# Walking an antibody interface with a MerR family regulator

The target is a MerR family transcriptional regulator from Clostridium sp.

Target sequence: MYKIGEFSTLAKTTIKTLRYYEKEKLLIPAFVDDNGYRYYESIQLKELAKIISLRQIGLSIHEIKEVLEGKSLEDILMSRKEKVEEELTNCKYQLSKINYLLEGRDMLSLVIIV

Starting antibody Fv, numbered sequentially along each chain: VH: EVQLVESGGGLVQPGGSLRLSCAASGFTLSNFYMHWVRQAPGKGLEWVGWIDAEFSNTDYADSVKGRFTISADTSKNTAYLQMNSLRAEDTAVYYCARETHPPDYWGQGTLVTVSS VL: DIQMTQSPSSLSASVGDRVTITCRASQDIRKYLAWYQQKPGKAPKLLIYSANKLQSGVPSRFSGSGSGTDFTLTISSLQPEDFATYYCQQDYSTPLTFGQGTKVEIK

Predicted structure:
């Protein structure tokens, strides 16, 4: 078993991240002694790598828990894609309004519209 | 032996402030998650918030967010609950508890009464 | 937020009775469920963690079962010191939430 500091080094992450994943029930230490020191097994490196990959594509903690519980990753990714596409559309709309103002349009006309 | 001792409770007027202390002994505070949980007289238990003292991570129940602050002084092995803008519904016995899934040791509590 | 619902709110029982208390979560909390005992004027005491694991120093007449959304605390043979209020609590996600409590009284 590895202490949390050794495990964080092997996994190329931080102790803070491991404490966060423990609190969120994403990755629980294999053993916690009476003094509160955390120990991890080498098999948990693979589990952590999966969590990190899912975090990097932007899944929430809740979405990752659902994937780890066996819910369809494809369904979750499709739902996430729709949300990202909506945000992109909203950002494009905001950008077009900013460009309209920057093109030197009459500011009084724009205030009346809003 | 594991002990948690809350202190700082008392009578305070609405809108007032109070700071509670949770002195820990028999364990190193920063190795555990520390919780505050309250219980209004004759009522059930309500979670207030938590701290990971090692990294100063905190979270709060919506009913207290923005009014209460949890902090810790690891050199004194003590957690704190700063309560501001107190309301009558904050009247309760306040417990601190340590956690390694789930909260396993609780203090005896300190009473906070918010009344005119 | 995860709502925890206990049943019954109170019960009357005699020494030696088998007592069963149930707890339902509003969503799947897997096995992240604890049971606490609280006596008047005292702090809660952890009895059961991870749905079915007995905390050190707790008598074996206490047992827990369940997973997902439905959980049960059982006292196999009620003793005089077991008259108290019992709470379930989930620690799957914050905010941590408790059931409303079950008061066990002398019949």
């Amino acid at each position: 078993m590895y202490k949390i500091g050794e495990f964080s080094t092997l996994a190329k992450t931080t102790i803070k991240t491991l404490r966060y994943y423990e609190k969120e029930k994403l990755l629980i230490p294999a053993f916690v002694d009476d003094n509160g020191y955390r120990y991890y097994e080498s098999i948990q490196l693979k589990e952590l790598a999966k969590i990190i990959s899912l975090r990097q594509i932007g899944l929430s903690i809740h979405e990752i828990k659902e994937v780890l519980e066996g819910k369809s990753l494809e369904d979750i990714l499709m739902s996430r894609k729709e949300k990202v596409e909506e945000e992109l559309t909203n950002c494009k709309y905001q950008l077009s309004k900013i460009n309209y103002l920057l093109e030197g349009r009459d500011m009084l006309s724009l205030v009346i519209i809003v | 032996e594991v002990q948690l001792v809350e202190s700082g409770g008392g009578l305070v007027q609405p809108g007032g402030s109070l700071r509670l202390s949770c002195a820990a002994s028999g364990f190193t505070l920063s190795n555990f998650y520390m919780h505050w949980v309250r219980q209004a007289p004759g009522k059930g238990l309500e979670w207030v918030g938590w701290i990971d003292a090692e990294f100063s991570n905190t979270d709060y129940a919506d009913s207290v967010k923005g009014r209460f602050t949890i902090s810790a002084d690891t050199s004194k092995n003590t957690a704190y609950l700063q309560m501001n803008s107190l309301r009558a519904e904050d009247t309760a016995v306040y417990y601190c508890a340590r956690e390694t899934h789930p909260p396993d040791y609780w203090g005896q509590g300190t009473l906070v009464t918010v009344s005119s | 937020d995860i709502q925890m619902t206990q049943s019954p709110s109170s019960l009357s029982a005699s020494v030696g009775d088998r007592v069963t208390i149930t707890c339902r979560a509003s969503q799947d909390i897997r096995k992240y469920l604890a049971w606490y005992q609280q006596k008047p004027g005292k702090a809660p005491k952890l009895l059961i963690y991870s749905a079915n694991k007995l905390q050190s120093g707790v008598p074996s007449r206490f047992s827990g079962s369940g997973s997902g959304t439905d959980f049960t605390l059982t006292i196999s043979s009620l003793q005089p010191e077991d008259f108290a209020t019992y709470y379930c609590q989930q620690d799957y996600s914050t905010p941590l939430t408790f059931g409303q409590g079950t008061k066990v009284e002398i019949k």

Every structure here is computed, and every statement about binding is a prediction from a modelled interface rather than a measurement.

## The VH loops around target Arg19

The first candidate changes VH aspartate 52 to glutamine, VL arginine 30 to proline and VL tyrosine 32 to leucine. These swaps seem to hurt predicted binding badly. Originally, VH Asp52 forms a salt bridge with target Arg19, VL Arg30 forms another with target Glu69, and VL Tyr32 rests against target Lys25 and Ile28. The candidate cannot be placed reliably, so the loss of paired charges is only a plausible cause. The starting design remains the running best.

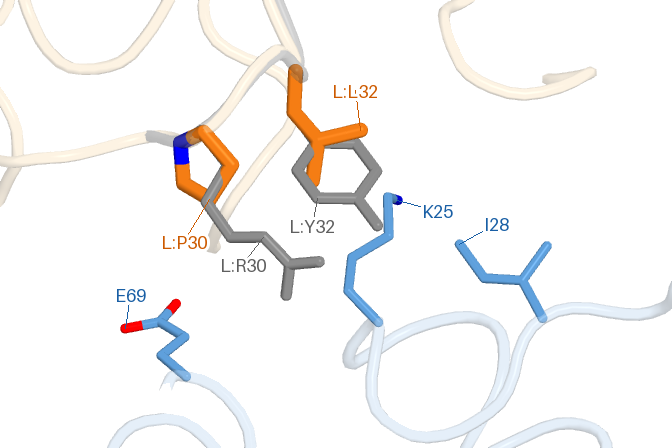
VL Leu32 and Pro30 overlaid on the earlier pose near target Lys25, Ile28 and Glu69, with old side chains gray, new ones orange and target residues blue. Each close-up shows one of several predicted models, with close polar atoms joined by dashes; only those that persist from model to model count as bonds in the text.

Changing VH serine 30 to alanine, phenylalanine 32 to isoleucine and tyrosine 33 to phenylalanine gives a large loss in predicted affinity. In the running best, the VH Ser30 backbone hydrogen-bonds to target Arg19, and VH Phe32 covers target Asn35 and Gly36. VH Tyr33 hydrogen-bonds to target Glu22 and the Arg19 backbone. Removing its hydroxyl may matter, but no dependable pose emerges and the swaps cannot be judged separately.

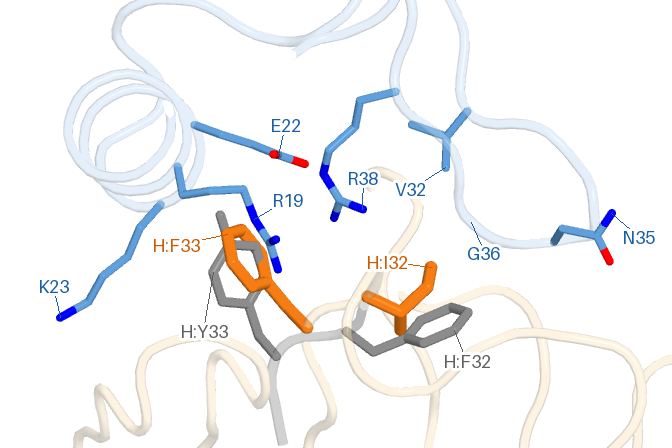
VH Phe33 and Ile32 with target Arg19, Glu22, Lys23, Asn35 and Gly36.

Given VH aspartate 52 to lysine alone, binding is expected to diminish. The new geometry is uncertain, but a positive side chain replaces the negative partner of target Arg19, presumably turning attraction into repulsion.

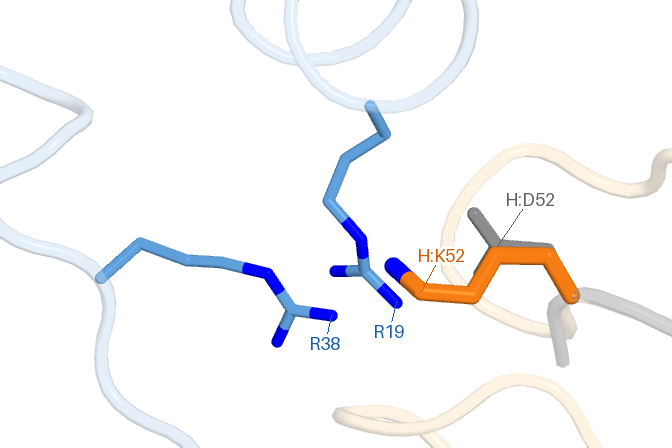
VH Lys52 overlaid on the earlier pose beside target Arg19 and Arg38.

With VH aspartate 52 to asparagine, VH phenylalanine 55 to leucine and VL aspartate 91 to glutamine, the binder is predicted to be far looser than the running best. Asparagine keeps the shape of VH Asp52 without its charge. Leucine lacks the ring that lies across target Ile15, Lys16 and Arg19, while VL Asp91 originally bonds to target Lys25 through its own backbone. No trustworthy pose shows which contacts survive.

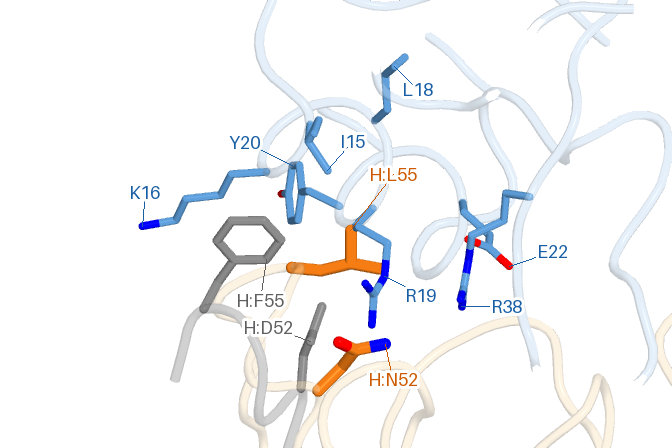
VH Leu55 and Asn52 superimposed on the earlier pose near target Ile15, Lys16 and Arg19.

Under the swap of VH serine 30 to valine, the modelled interaction is disfavoured. Serine reaches target Arg19 through a backbone hydrogen bond, which valine could in principle also make. The candidate's placement is unresolved, and the contacts do not explain the loss. None of the swaps so far is kept.

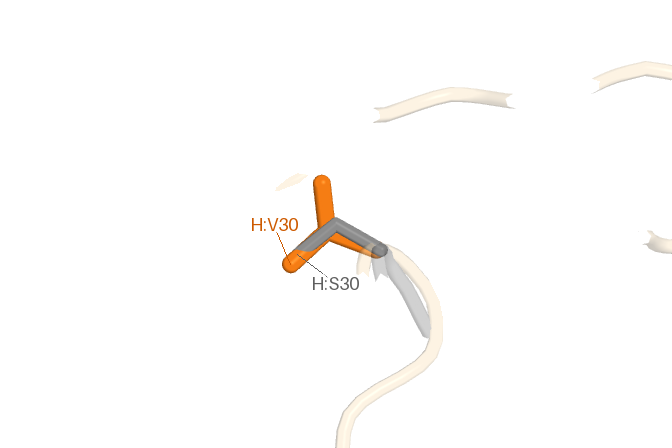
VH Val30 overlaid on the earlier pose, with no target residue near enough to draw.

## CDR-L3, CDR-H3 and the target's lysines

VL tyrosine 92 to glutamate seems neutral for predicted binding. Tyrosine leans on target Lys65 and hydrogen-bonds to target Glu69. Glutamate trades these contacts for a salt bridge with Lys65 and keeps the backbone hydrogen bond to it, while the positive VL Arg30 now sits near that same lysine. Gains and costs may cancel, and the swap is set aside.

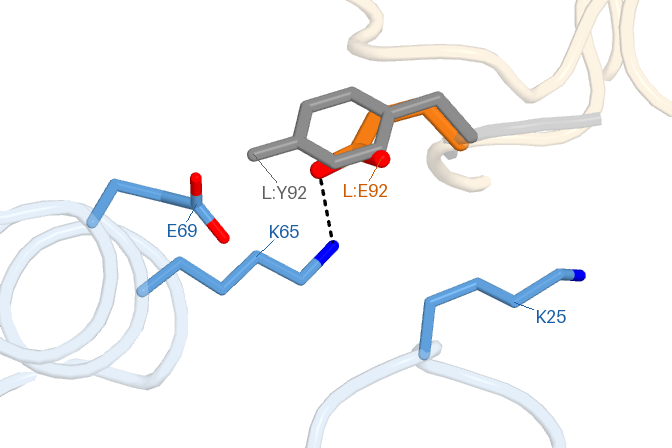
VL Glu92 with target Lys25, Lys65 and Glu69.

Combining VH histidine 101 to isoleucine, VL aspartate 28 to serine and VL threonine 94 to serine brings a gain in predicted affinity. Histidine hydrogen-bonds to target Glu22 and Lys25, whereas isoleucine nestles against target Lys25 and Ile28. A lysine's long carbon stem can serve as a nonpolar surface, which may explain the fit. VL Ser28 grazes target Glu69, and VL Ser94 loses a faint contact with target Lys23. Elsewhere, VH Thr100 meets target Val32 and VL Tyr32 leaves target Ile28. No swap can take sole credit, and all three enter the running best.

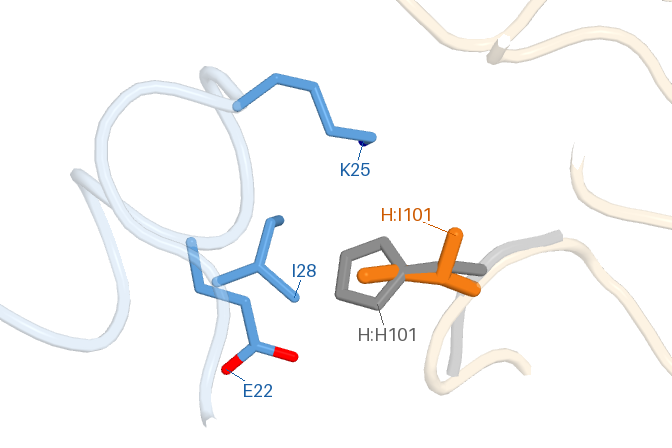
VH Ile101 with target Glu22, Lys25 and Ile28.

Given VH tyrosine 33 to leucine, VL aspartate 91 to arginine and VL tyrosine 92 to asparagine, much weaker binding is expected. The candidate removes aromatic rings from target Glu22 and Lys23 on the VH side and from target Lys25, Lys65 and Glu69 on the VL side. VL Arg91 may also repel target Lys25, although there is no reliable pose to check. The swaps are dropped.

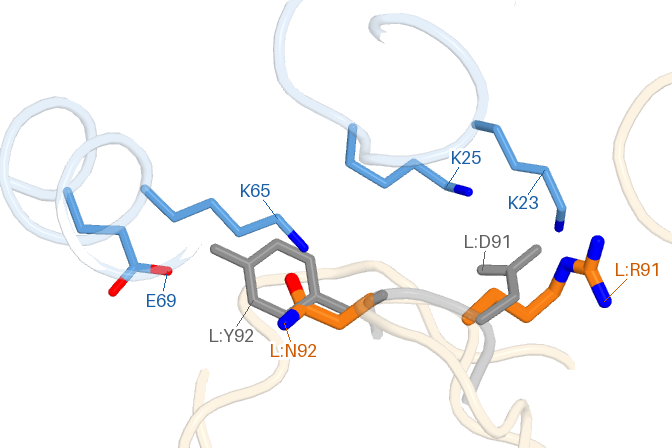
VL Asn92 and Arg91 overlaid on the earlier pose near target Lys23, Lys25, Lys65 and Glu69.

With VH threonine 100 to isoleucine, the binder is predicted to be tighter than the running best. Threonine touches only target Val32, while isoleucine also reaches target Gly36 and Arg38. Both side chains branch close to the backbone, so isoleucine probably adds nonpolar surface within a similar shape. This swap is carried forward.

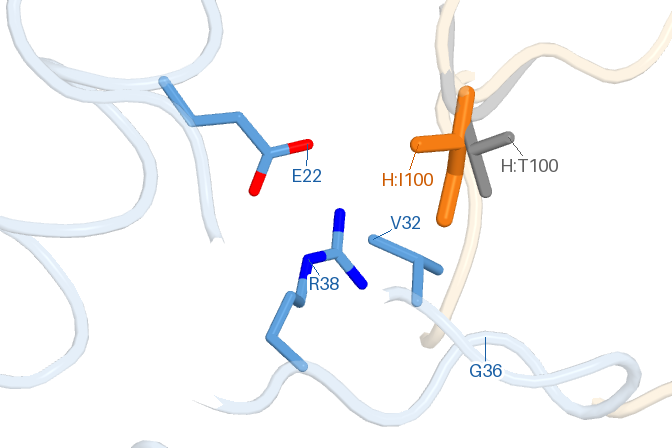
VH Ile100 with target Glu22, Val32, Gly36 and Arg38.

Under VL leucine 96 to tyrosine, the modelled interaction is essentially unaffected. Leucine has no lasting target contact, and the larger ring reaches target Lys23. However, VH Ile101 slips off target Lys25, perhaps offsetting the gain. Leucine stays.

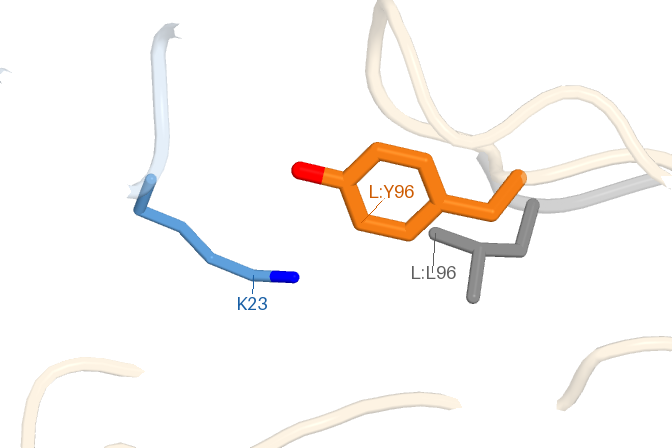
VL Tyr96 beside target Lys23.

VH glutamate 99 to aspartate seems to make little difference to predicted binding. The shorter side chain loses its salt bridge with target Lys23, suggesting that this bridge adds little net benefit here. The running best is unchanged.

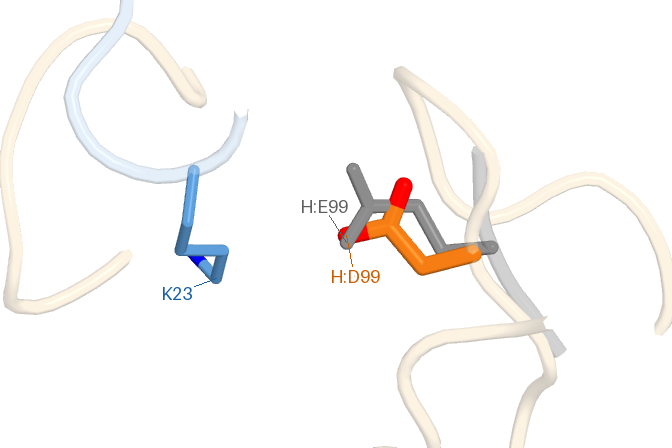
VH Asp99 with target Lys23.

## The aromatic residues of VH

Changing VH phenylalanine 32 to tyrosine, phenylalanine 55 to tyrosine and asparagine 57 to aspartate produces a large drop in predicted affinity. VH Tyr32 adds hydrogen bonds to the target backbone at Asp34 and Gly36, but VH Tyr55 loses target Arg19 and VH Asp57 loses a marginal contact with target Lys16. VH Ser30, Tyr33 and Ile100 also give up contacts with target Arg19, Glu22 and Gly36, respectively. The new bonds apparently cannot repay the wider disruption.

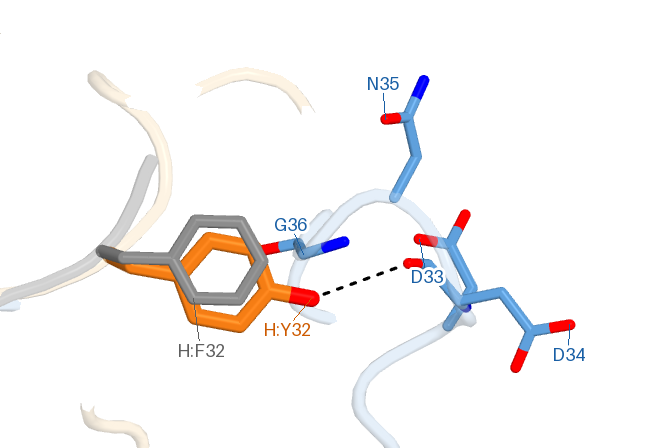
VH Tyr32 with target Asp33, Asp34, Asn35 and Gly36.

Given VH tyrosine 33 to tryptophan, asparagine 57 to aspartate and arginine 98 to lysine, binding is expected to weaken. Tryptophan lies against target Arg19, Glu22 and Lys23 but lacks tyrosine's bond to the Arg19 backbone. The other swaps lose glancing contacts with target Lys16 and Asp34. VH Asn31 and Ile100 leave target Gly36, and VH Ile101 leaves target Lys25, suggesting a poorer overall fit. Neither this candidate nor the previous one is kept.

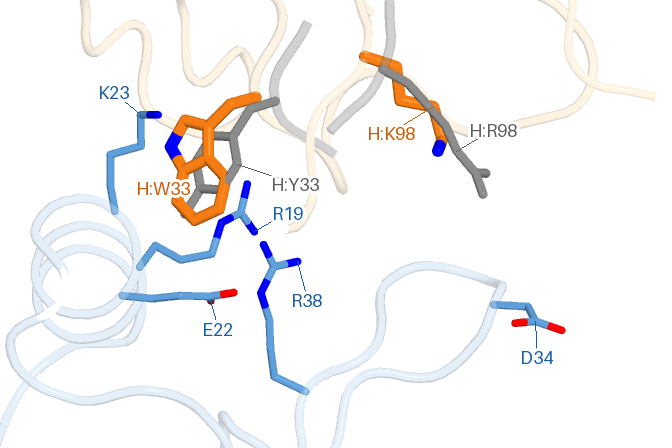
VH Trp33 and Lys98 with target Arg19, Glu22, Lys23 and Asp34.

## Around target Lys23 and Lys65

With VH glutamate 99 to aspartate, VL tyrosine 92 to aspartate and VL leucine 96 to tyrosine, the binder is modelled as tighter than the running best. This time VH Asp99 retains the salt bridge with target Lys23, while VL Tyr96 presses against that lysine and hydrogen-bonds to its backbone. VL Asp92 exchanges tyrosine's side-chain contacts for a salt bridge with target Lys65. VL Ser28 now bonds to target Glu69, and VL Arg30 to the target Lys25 backbone, although the arginine also approaches the like charge of Lys65.

All three swaps are carried forward. VH Asp99 and VL Tyr96 are each neutral alone, so the swaps may cooperate, but VL Asp92 is untested alone and could account for the gain.

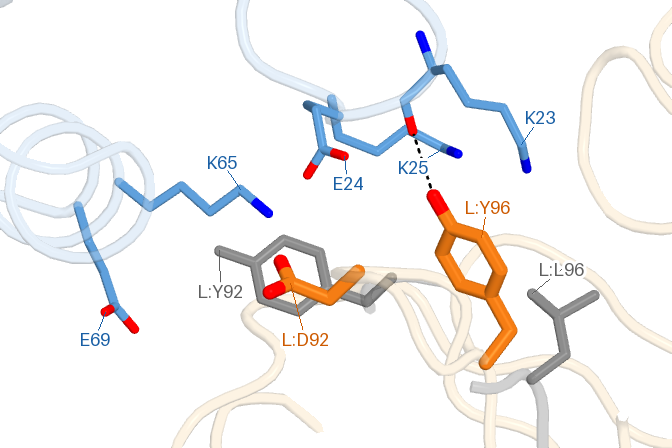
VL Asp92 and Tyr96 with target Lys23, Lys25, Lys65 and Glu69.

## CDR-H1, CDR-H2 and the facing helix

Under VH tyrosine 33 to aspartate, the modelled interaction is strongly disfavoured. No convincing pose emerges. Aspartate likely cannot replace the ring's packing or reach the target Arg19 backbone, and it may repel target Glu22. Tyrosine stays.

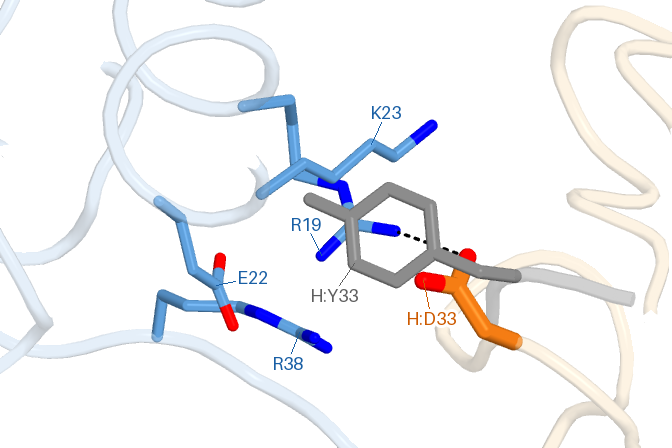
VH Asp33 with target Arg19, Glu22, Lys23 and Arg38.

Together, VH alanine 53 to proline, VH asparagine 57 to glutamate and VL lysine 53 to threonine seem to leave predicted binding about level. VH Glu57 turns a fleeting contact with target Lys16 into a salt bridge, while neither position 53 steadily touches the target before or after. Pairing charges means stripping away some of their water, which may cancel the benefit. These swaps are not adopted.

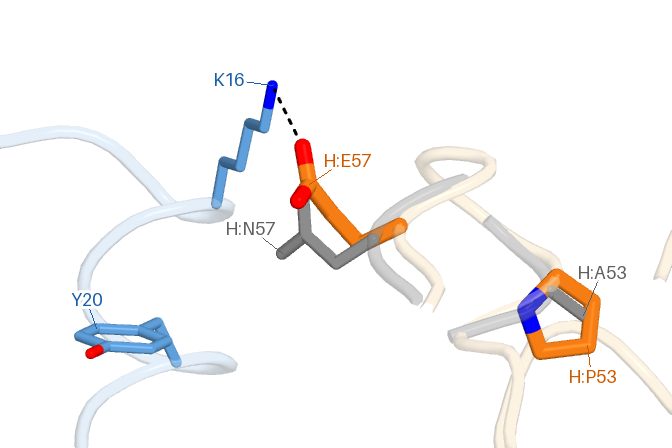
VH Glu57 and Pro53 with target Lys16 and Tyr20.

Changing VH asparagine 31 to tryptophan, VH tyrosine 33 to serine and VL arginine 30 to histidine gives a steep loss in predicted affinity. In the running best, VH Asn31 fits against target Asn35, Gly36 and Arg38, and VL Arg30 spans target Lys25, Lys65 and Glu69. Altering both while removing the VH Tyr33 ring plausibly disturbs several patches at once. The candidate has no well-defined placement and is discarded.

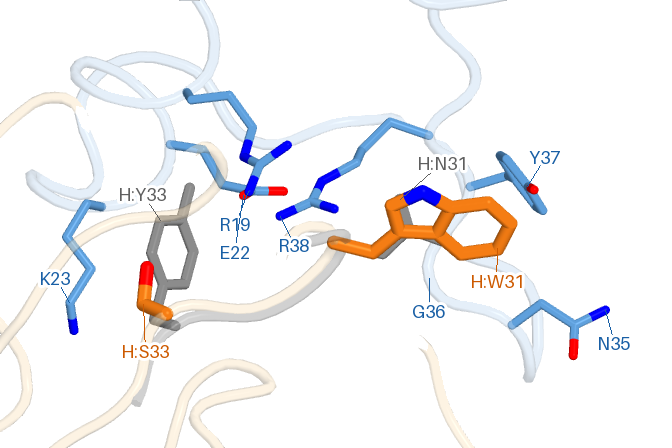
VH Trp31 and Ser33 overlaid on the earlier pose near target Arg19, Glu22, Lys23, Asn35 and Arg38.

## The interface as a whole

The best design carries VH Asp99, Ile100 and Ile101 with VL Ser28, Asp92, Ser94 and Tyr96. It is predicted to bind far better than the start, with moderate confidence in the modelled interface.

Final sequence: VH: EVQLVESGGGLVQPGGSLRLSCAASGFTLSNFYMHWVRQAPGKGLEWVGWIDAEFSNTDYADSVKGRFTISADTSKNTAYLQMNSLRAEDTAVYYCARDIIPPDYWGQGTLVTVSS VL: DIQMTQSPSSLSASVGDRVTITCRASQSIRKYLAWYQQKPGKAPKLLIYSANKLQSGVPSRFSGSGSGTDFTLTISSLQPEDFATYYCQQDDSSPYTFGQGTKVEIK

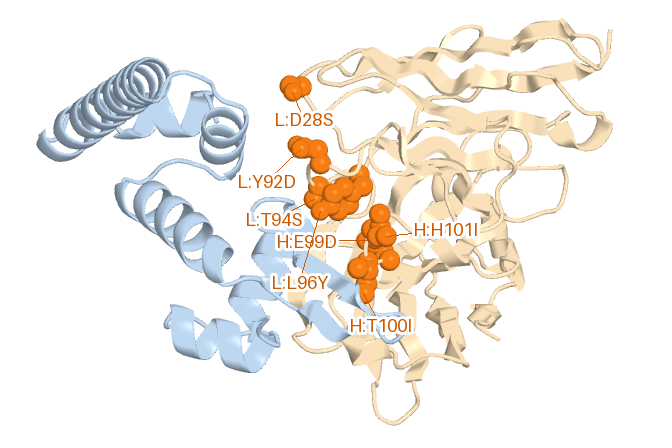
The final complex, with the target pale blue, the binder pale orange and side chains that differ from the start as orange spheres.

The predictions favour a binder that meets this target's positive residues with both acidic partners and close packing. Around target Arg19, Glu22 and Lys23, they favour an acid at VH 52 and tyrosine at VH 33, accompanied by the rings of VH Trp50 and Phe55. VH Asn31 and Phe32 cover target Asn35 and Gly36. A branched nonpolar side chain at VH 100, against target Val32, is the only gain traced to a single swap. Isoleucine at VH 101 is favoured as part of a combination, as are VH Asp99 and VL Tyr96 around target Lys23 with VL Asp92 facing target Lys65.

The predictions argue against lysine at VH 52, aspartate at VH 33 and valine at VH 30. Every combination that replaces VH Asp52 or Tyr33 also fares worse, though its other swaps may share the blame. An added salt bridge or hydrogen bond does not guarantee better predicted binding, especially when neighbouring contacts are lost.